Shaping a nanobody against a Campylobacterales nucleotidyltransferase

A phenylalanine sits in one helix of this Campylobacterales nucleotidyltransferase, with two leucines and an isoleucine for neighbors and charged residues nearby. That stretch was part of the site studied here, and the binder was a 125-residue nanobody.

The target sequence: MNEKELILHKLILLKPEISKEYHITSIALFGSFARGEQTPNSDVDVLVDFSDTPDLLRFIELEEKIKAVLGRNVDLVPRRKLRAELFEQIENEKIAV

The starting nanobody: QVQLVESGGGVVQPGRSLRLSCAASGSTFDLFGLGWYRQAPGKQRELVASIFDIPDTPNYADSVKGRFTISRDNSKNTMYLQMNSLKPEDTAVYYCYARQVRLSARRILRSASYWGQGTQVTVSS

Every structure and change in binding below was predicted by computer, and none was measured. Residues are numbered sequentially along each chain, without an antibody numbering scheme. Each variant was made from the best design so far, the current lead, and compared with it.

The starting design had no reliable position on the target, so its residues had no known contacts. The first variant put tyrosine in place of binder Phe52 in CDR2 and glutamate in place of Val101 in CDR3. It seemed, by prediction, to bind less strongly. It could not be placed reliably either, so no contact explained the drop.

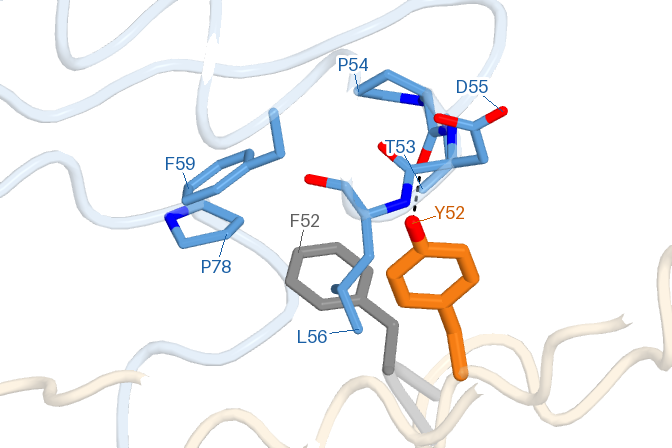
Tyrosine in place of binder Phe52 near target Asp55, Leu56, Phe59 and Pro78, with the old side chain gray, the new one orange and target residues blue. These views use one predicted model apiece and draw its polar contacts as dashes; the discussion ignores those that don't recur across predictions.

Three CDR3 swaps came next, still without known contacts: leucine in place of Val101, valine in place of Ile108 and threonine in place of Ser111. Predicted binding went up, and this became the current lead, now with a definite pose. Leu101 rested against target Val77, Thr111 leaned on and hydrogen-bonded to target Asp75, and Val108 had no lasting partner. A longer hydrophobic side chain and a well-placed hydroxyl may together have anchored the loop on these strand residues.

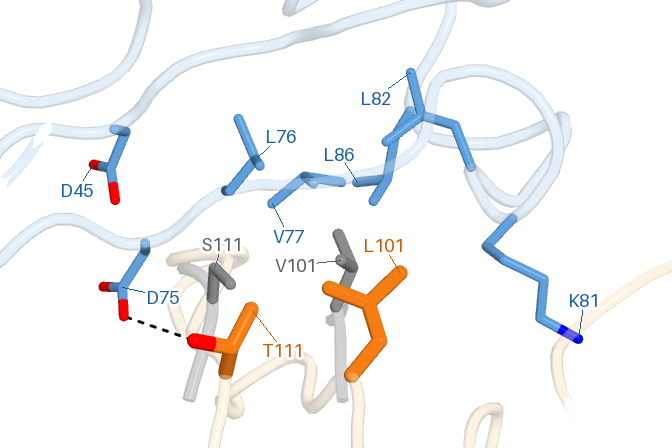
Threonine in place of binder Ser111 and leucine in place of Val101, with target Asp75, Val77 and Leu82.

Binder Arg99 formed a salt bridge with target Glu63, and the backbone of Arg107 hydrogen-bonded to target Gln89. Glutamine in place of Arg99 and proline in place of Arg107 were modeled together, and appeared to impair binding severely. The pose became uncertain. Glutamine cannot supply the positive charge, and proline constrains the backbone and lacks an amide hydrogen, so either could have been responsible.

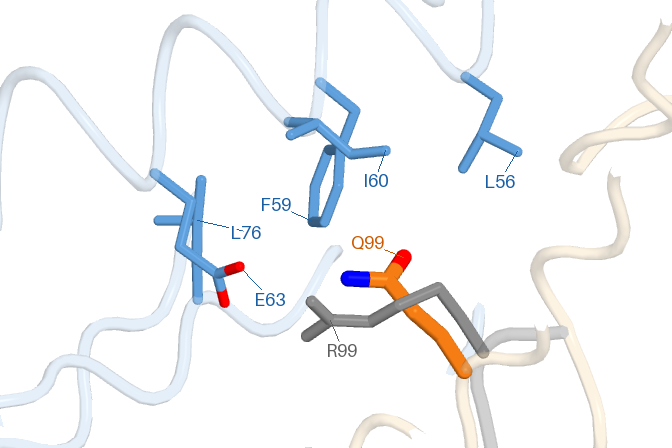
Glutamine in place of binder Arg99, with target Phe59, Ile60 and Glu63.

In CDR1, three consecutive residues only grazed target Leu56. The swaps were lysine in place of Gly33, valine in place of Leu34 and serine in place of Gly35. When introduced, they sharply reduced predicted binding and left no dependable pose. The glycines may have been leaving room for the leucine, a space ill suited to a long, charged lysine.

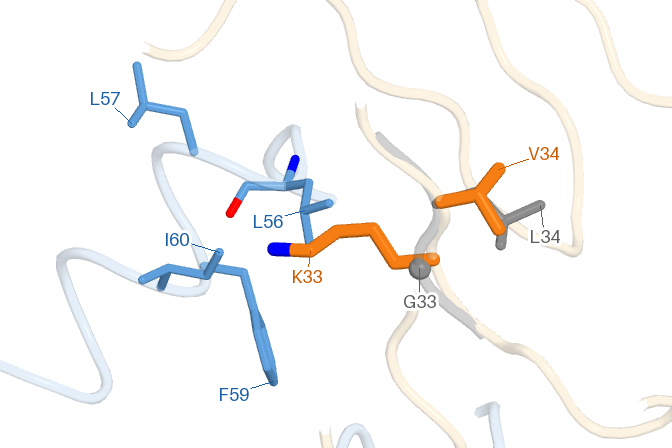
Lysine in place of binder Gly33 and valine in place of Leu34, overlaid on the earlier design's pose beside target Leu56, Leu57 and Phe59.

Another variant had valine in place of Thr57 in CDR2 and glycine in place of Arg110 in CDR3. Neither old residue held a consistent contact. This binder was predicted to be tighter and became the current lead. Val57 stayed clear of the target, while Gly110 just brushed target Asp45 and Asp75. Elsewhere, binder Ile54 took over from Asp53 against target Lys81, and Val108 from Leu109 against target Phe30, with Leu109 also leaving target Leu86. The benefit may have come from the loops resettling.

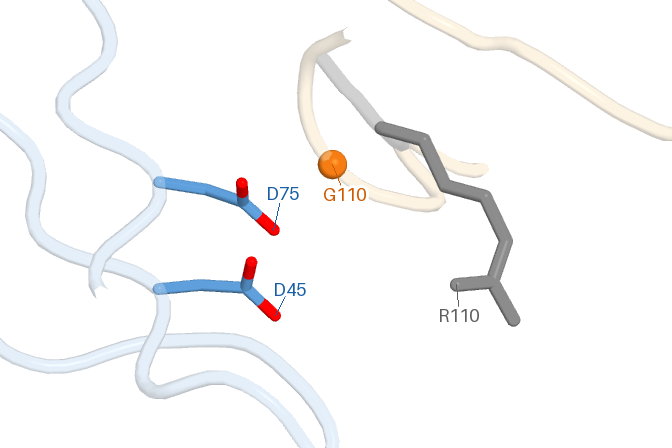
Glycine in place of binder Arg110, with target Asp45 and Asp75.

Back in CDR1, aspartate went in place of Phe29, which had no regular partner, and isoleucine in place of Leu34, which grazed target Leu56. The variant seemed to bind less strongly in the model. Both positions kept their previous roles, while binder Leu103 reached target Arg83 and the Arg106 backbone bonded to target Gln89. Those added contacts did not explain the decline.

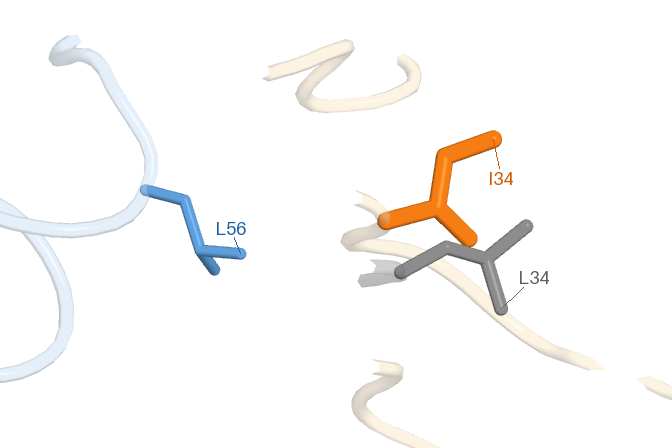
Isoleucine in place of binder Leu34, with target Leu56.

Glycine in place of Pro55 in CDR2 and arginine in place of Ser104 in CDR3 changed two more residues without stable target contacts. Predicted binding fell steeply, and the nanobody lost its defined placement. Glycine may have loosened CDR2, or arginine may have brought positive charge too near target Arg80 and Lys81.

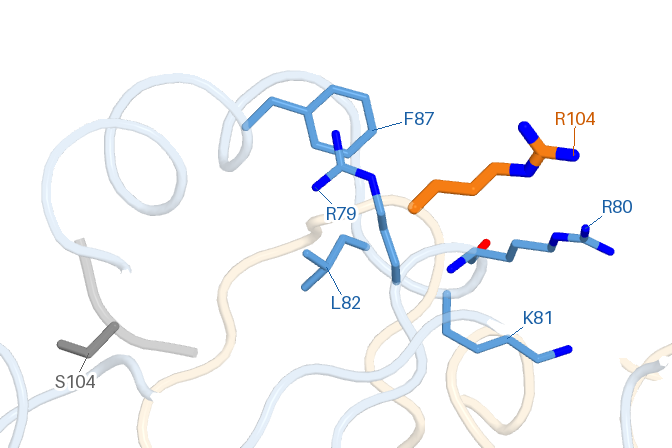
Arginine in place of binder Ser104, overlaid on the earlier design's pose beside target Arg79, Arg80 and Lys81.

Binder Ser50 in CDR2 lay against target Leu56, and Arg107 lay against target Arg35 despite their like charges. Glutamine was modeled in place of each, and the pair appeared to weaken binding greatly. Gln107 only skimmed target Arg35, Leu86 and Gln89. Gln50 met target Asp55 and bonded to the Leu56 backbone, and binder Tyr37 gained contacts with target Leu56 and Leu57. However, binder Leu47 left target Leu57, and binder Phe52 and Asn59 left target Asp55. The larger residue at 50 may have disturbed a close fit, outweighing any relief from charge repulsion.

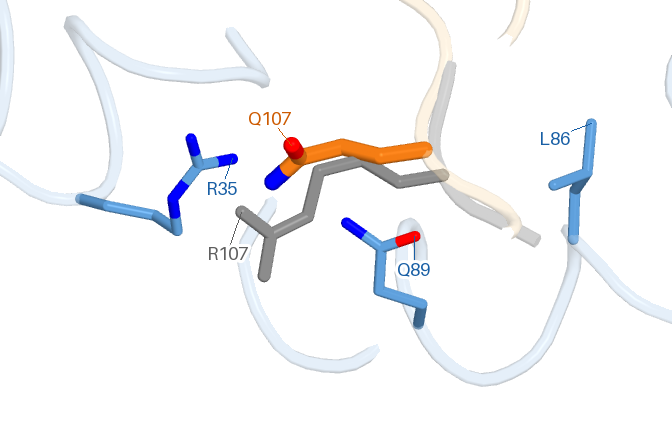
Glutamine in place of binder Arg107, with target Arg35, Leu86 and Gln89.

The next swaps were tyrosine in place of Arg99, valine in place of Leu101 and asparagine in place of Arg106. The old residues had, respectively, paired with target Glu63, rested on Val77 and grazed Glu85, Leu86 and Gln89. Once introduced, the swaps badly impaired predicted binding, and no clear pose remained. Losing the charge at 99 and shortening the side chain at 101 plausibly removed two anchors at once.

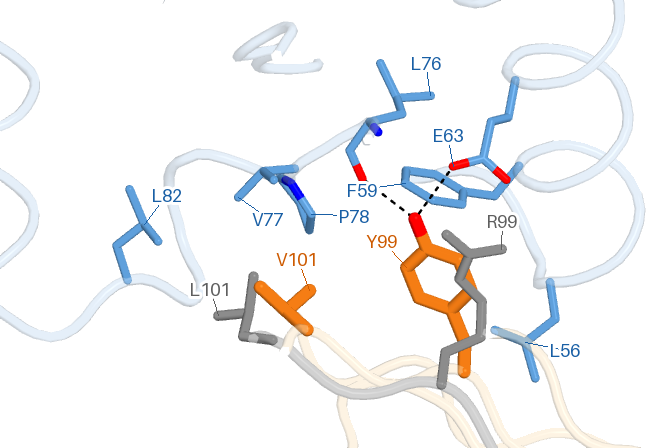
Tyrosine in place of binder Arg99 and valine in place of Leu101, with target Phe59, Glu63 and Val77.

Tyrosine in place of Ile54, which lay along target Arg80 and Lys81, was combined with glutamine in place of Gly110, which brushed target Asp45 and Asp75. The binder was predicted to be far looser, with no trustworthy pose. The aromatic ring may have been too bulky at 54. Size alone was a weaker explanation at 110, where an earlier lead had accommodated arginine.

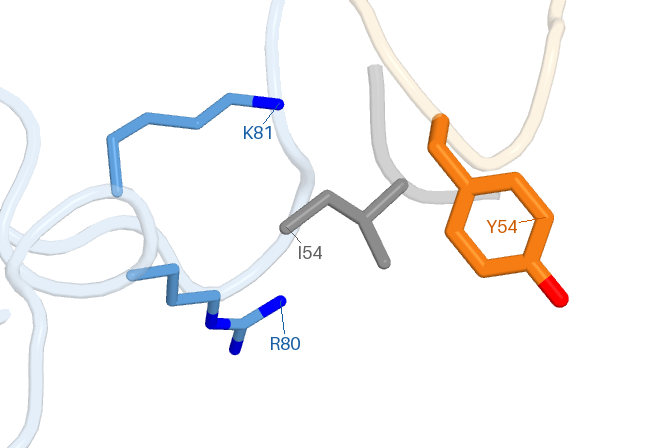
Tyrosine in place of binder Ile54, overlaid on the earlier design's pose beside target Arg80 and Lys81.

Then came lysine in place of Arg99, the partner of target Glu63, and glycine in place of Arg106, which grazed target Glu85, Leu86 and Gln89. This variant seemed, by prediction, to bind far more strongly, and it became the current lead. Lys99 kept the salt bridge and also lay against target Phe59, while Gly106 lightly touched target Leu86 and Gln89. Binder Phe52 reached target Lys81, and Leu101 reached target Leu82. Unlike glutamine or tyrosine, lysine preserved the charge, and its slimmer tip may have fitted better beside the ring. Glycine could also have helped by letting the loop relax.

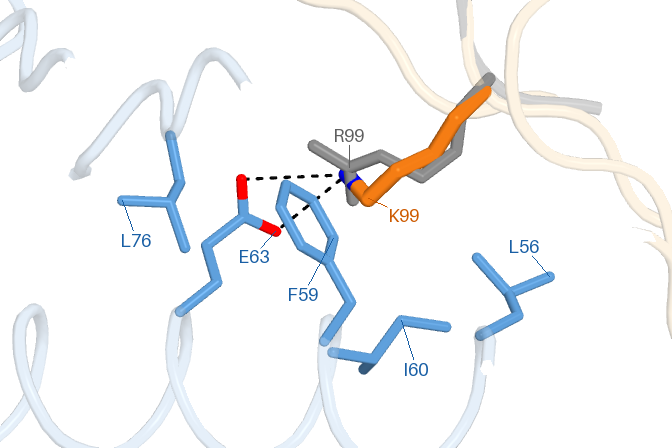
Lysine in place of binder Arg99, with target Phe59, Ile60 and Glu63.

Aspartate in place of Phe29 returned, joined by proline in place of Ile54 and valine in place of Leu103. Phe29 still lacked a partner, Ile54 lay along target Arg80 and Lys81, and Leu103 met target Leu86. Predicted binding rose, making this the current lead. Pro54 and Val103 kept those contacts, and Asp29 made no lasting ones. The backbone of binder Leu31 gained a hydrogen bond to target Lys81 as Phe52 let go of it. Compact side chains evidently sufficed, and proline may have steadied CDR2.

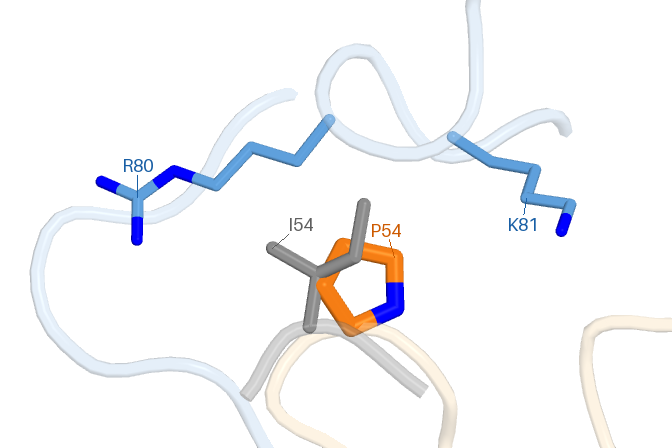
Proline in place of binder Ile54, with target Arg80 and Lys81.

The following variant carried methionine in place of Leu31, isoleucine in place of Leu34 and glycine in place of Pro55. The old residues had, in turn, bonded to target Lys81 through the backbone, grazed Leu56 and rested on Thr53. As modeled, the swaps appeared to impair binding. Ile34 still grazed target Leu56, but Met31 and Gly55 held no regular contacts. Losing the hydrogen bond and the proline ring's contact was a likely cause, although Ile34 had now appeared in two weaker variants.

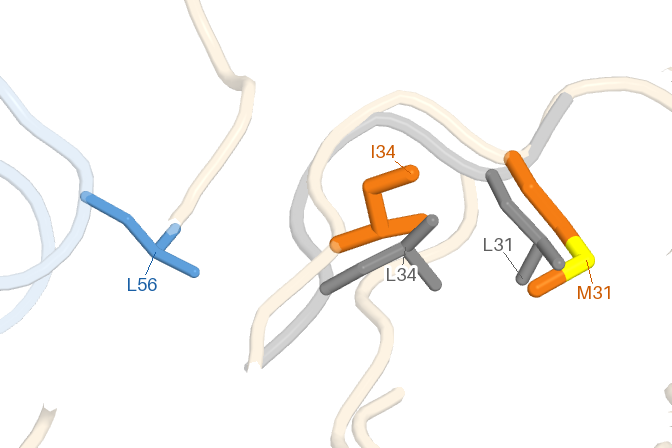
Methionine in place of binder Leu31 and isoleucine in place of Leu34, with target Leu56.

Binder Phe32 in CDR1 nestled against target Phe59, Pro78 and Lys81, while Pro55 rested on target Thr53. Introducing isoleucine in place of Phe32 and glycine in place of Pro55 lowered predicted binding. Ile32 kept target Pro78 and Lys81 but missed Phe59, and Gly55 again lost Thr53. The smaller side chain probably could not span the patch as the aromatic ring had.

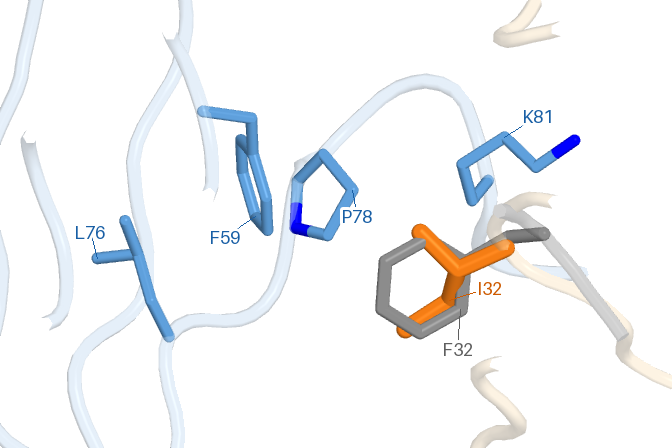
Isoleucine in place of binder Phe32, with target Phe59, Pro78 and Lys81.

In CDR3, phenylalanine went in place of Tyr97, which lay on target Leu56 and Ile60, and lysine in place of Thr111, which hydrogen-bonded to target Asp75. The binder was predicted to be much looser, and its placement became unreliable. Lysine might look a natural partner for aspartate, but it may have been too long for a spot that suited threonine. The missing tyrosine hydroxyl could also have mattered.

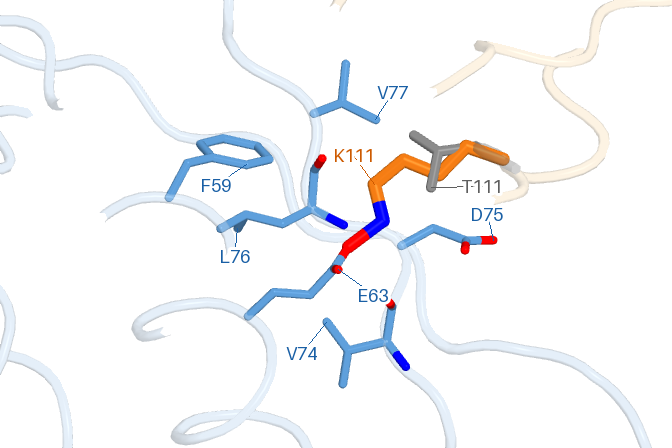
Lysine in place of binder Thr111, with target Glu63, Asp75 and Val77.

Isoleucine in place of Phe32 was also tried with valine in place of Thr28 and leucine in place of Asp53. Phe32 had spanned target Phe59, Pro78 and Lys81, Thr28 had no firm contact, and Asp53 grazed target Lys81. The variant seemed to bind less strongly in the model. Val28 found no partner, and Ile32 again missed target Phe59. The Leu53 backbone bonded to target Lys81, but binder Leu31 lost its own bond there and Leu47 left target Leu56. One hydrogen bond had apparently been traded for another while hydrophobic contact shrank.

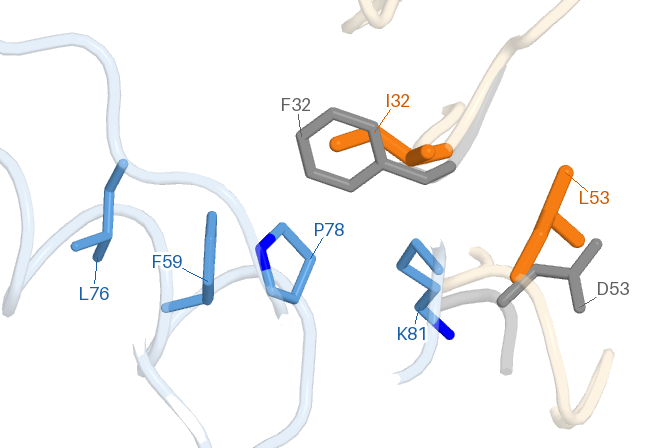
Isoleucine in place of binder Phe32 and leucine in place of Asp53, with target Phe59, Pro78 and Lys81.

The best design overall was the lead that introduced Asp29, Pro54 and Val103, and it carried forward Val57, Lys99, Leu101, Gly106, Val108, Gly110 and Thr111. It had a confidently modeled interface and was predicted to bind far better than the start.

The final nanobody: QVQLVESGGGVVQPGRSLRLSCAASGSTDDLFGLGWYRQAPGKQRELVASIFDPPDVPNYADSVKGRFTISRDNSKNTMYLQMNSLKPEDTAVYYCYAKQLRVSAGRVLGTASYWGQGTQVTVSS

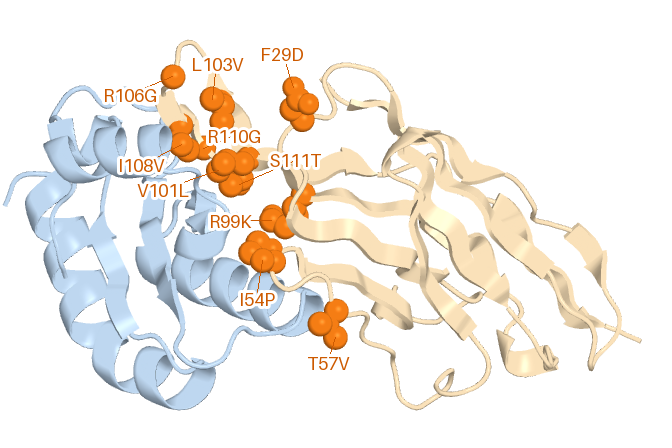
The whole final complex, with the target pale blue, the binder pale orange and side chains that differ from the start as orange spheres.

Because the swaps came in groups, no single one earned sole credit, but the predictions favored a consistent pattern. Target Leu56, Phe59, Ile60 and Pro78 were best covered by aromatic residues at binder positions 32, 52 and 97, helped by framework Leu47. Target Val77, Leu82, Leu86, Ile90 and Phe30 took aliphatic partners: leucine at binder 101 and valines at 103 and 108.

Around those patches, the predictions favored lysine at binder 99 for target Glu63, threonine at 111 for target Asp75, and a backbone hydrogen bond from Leu31 to target Lys81. Prolines at binder 54 and 55 suited target Arg80, Lys81 and Thr53. The final model also paired binder Asp30 with target Arg83, and binder Arg107 with target Glu93, despite the nearby target Arg35.

The predictions disfavored variants that removed the charge at binder 99 or 107, shrank Phe32, or put glycine at 55. They also went against variants that enlarged the small residues at 33, 35 and 50 beside target Leu56, or placed tyrosine at 54 or lysine at 111.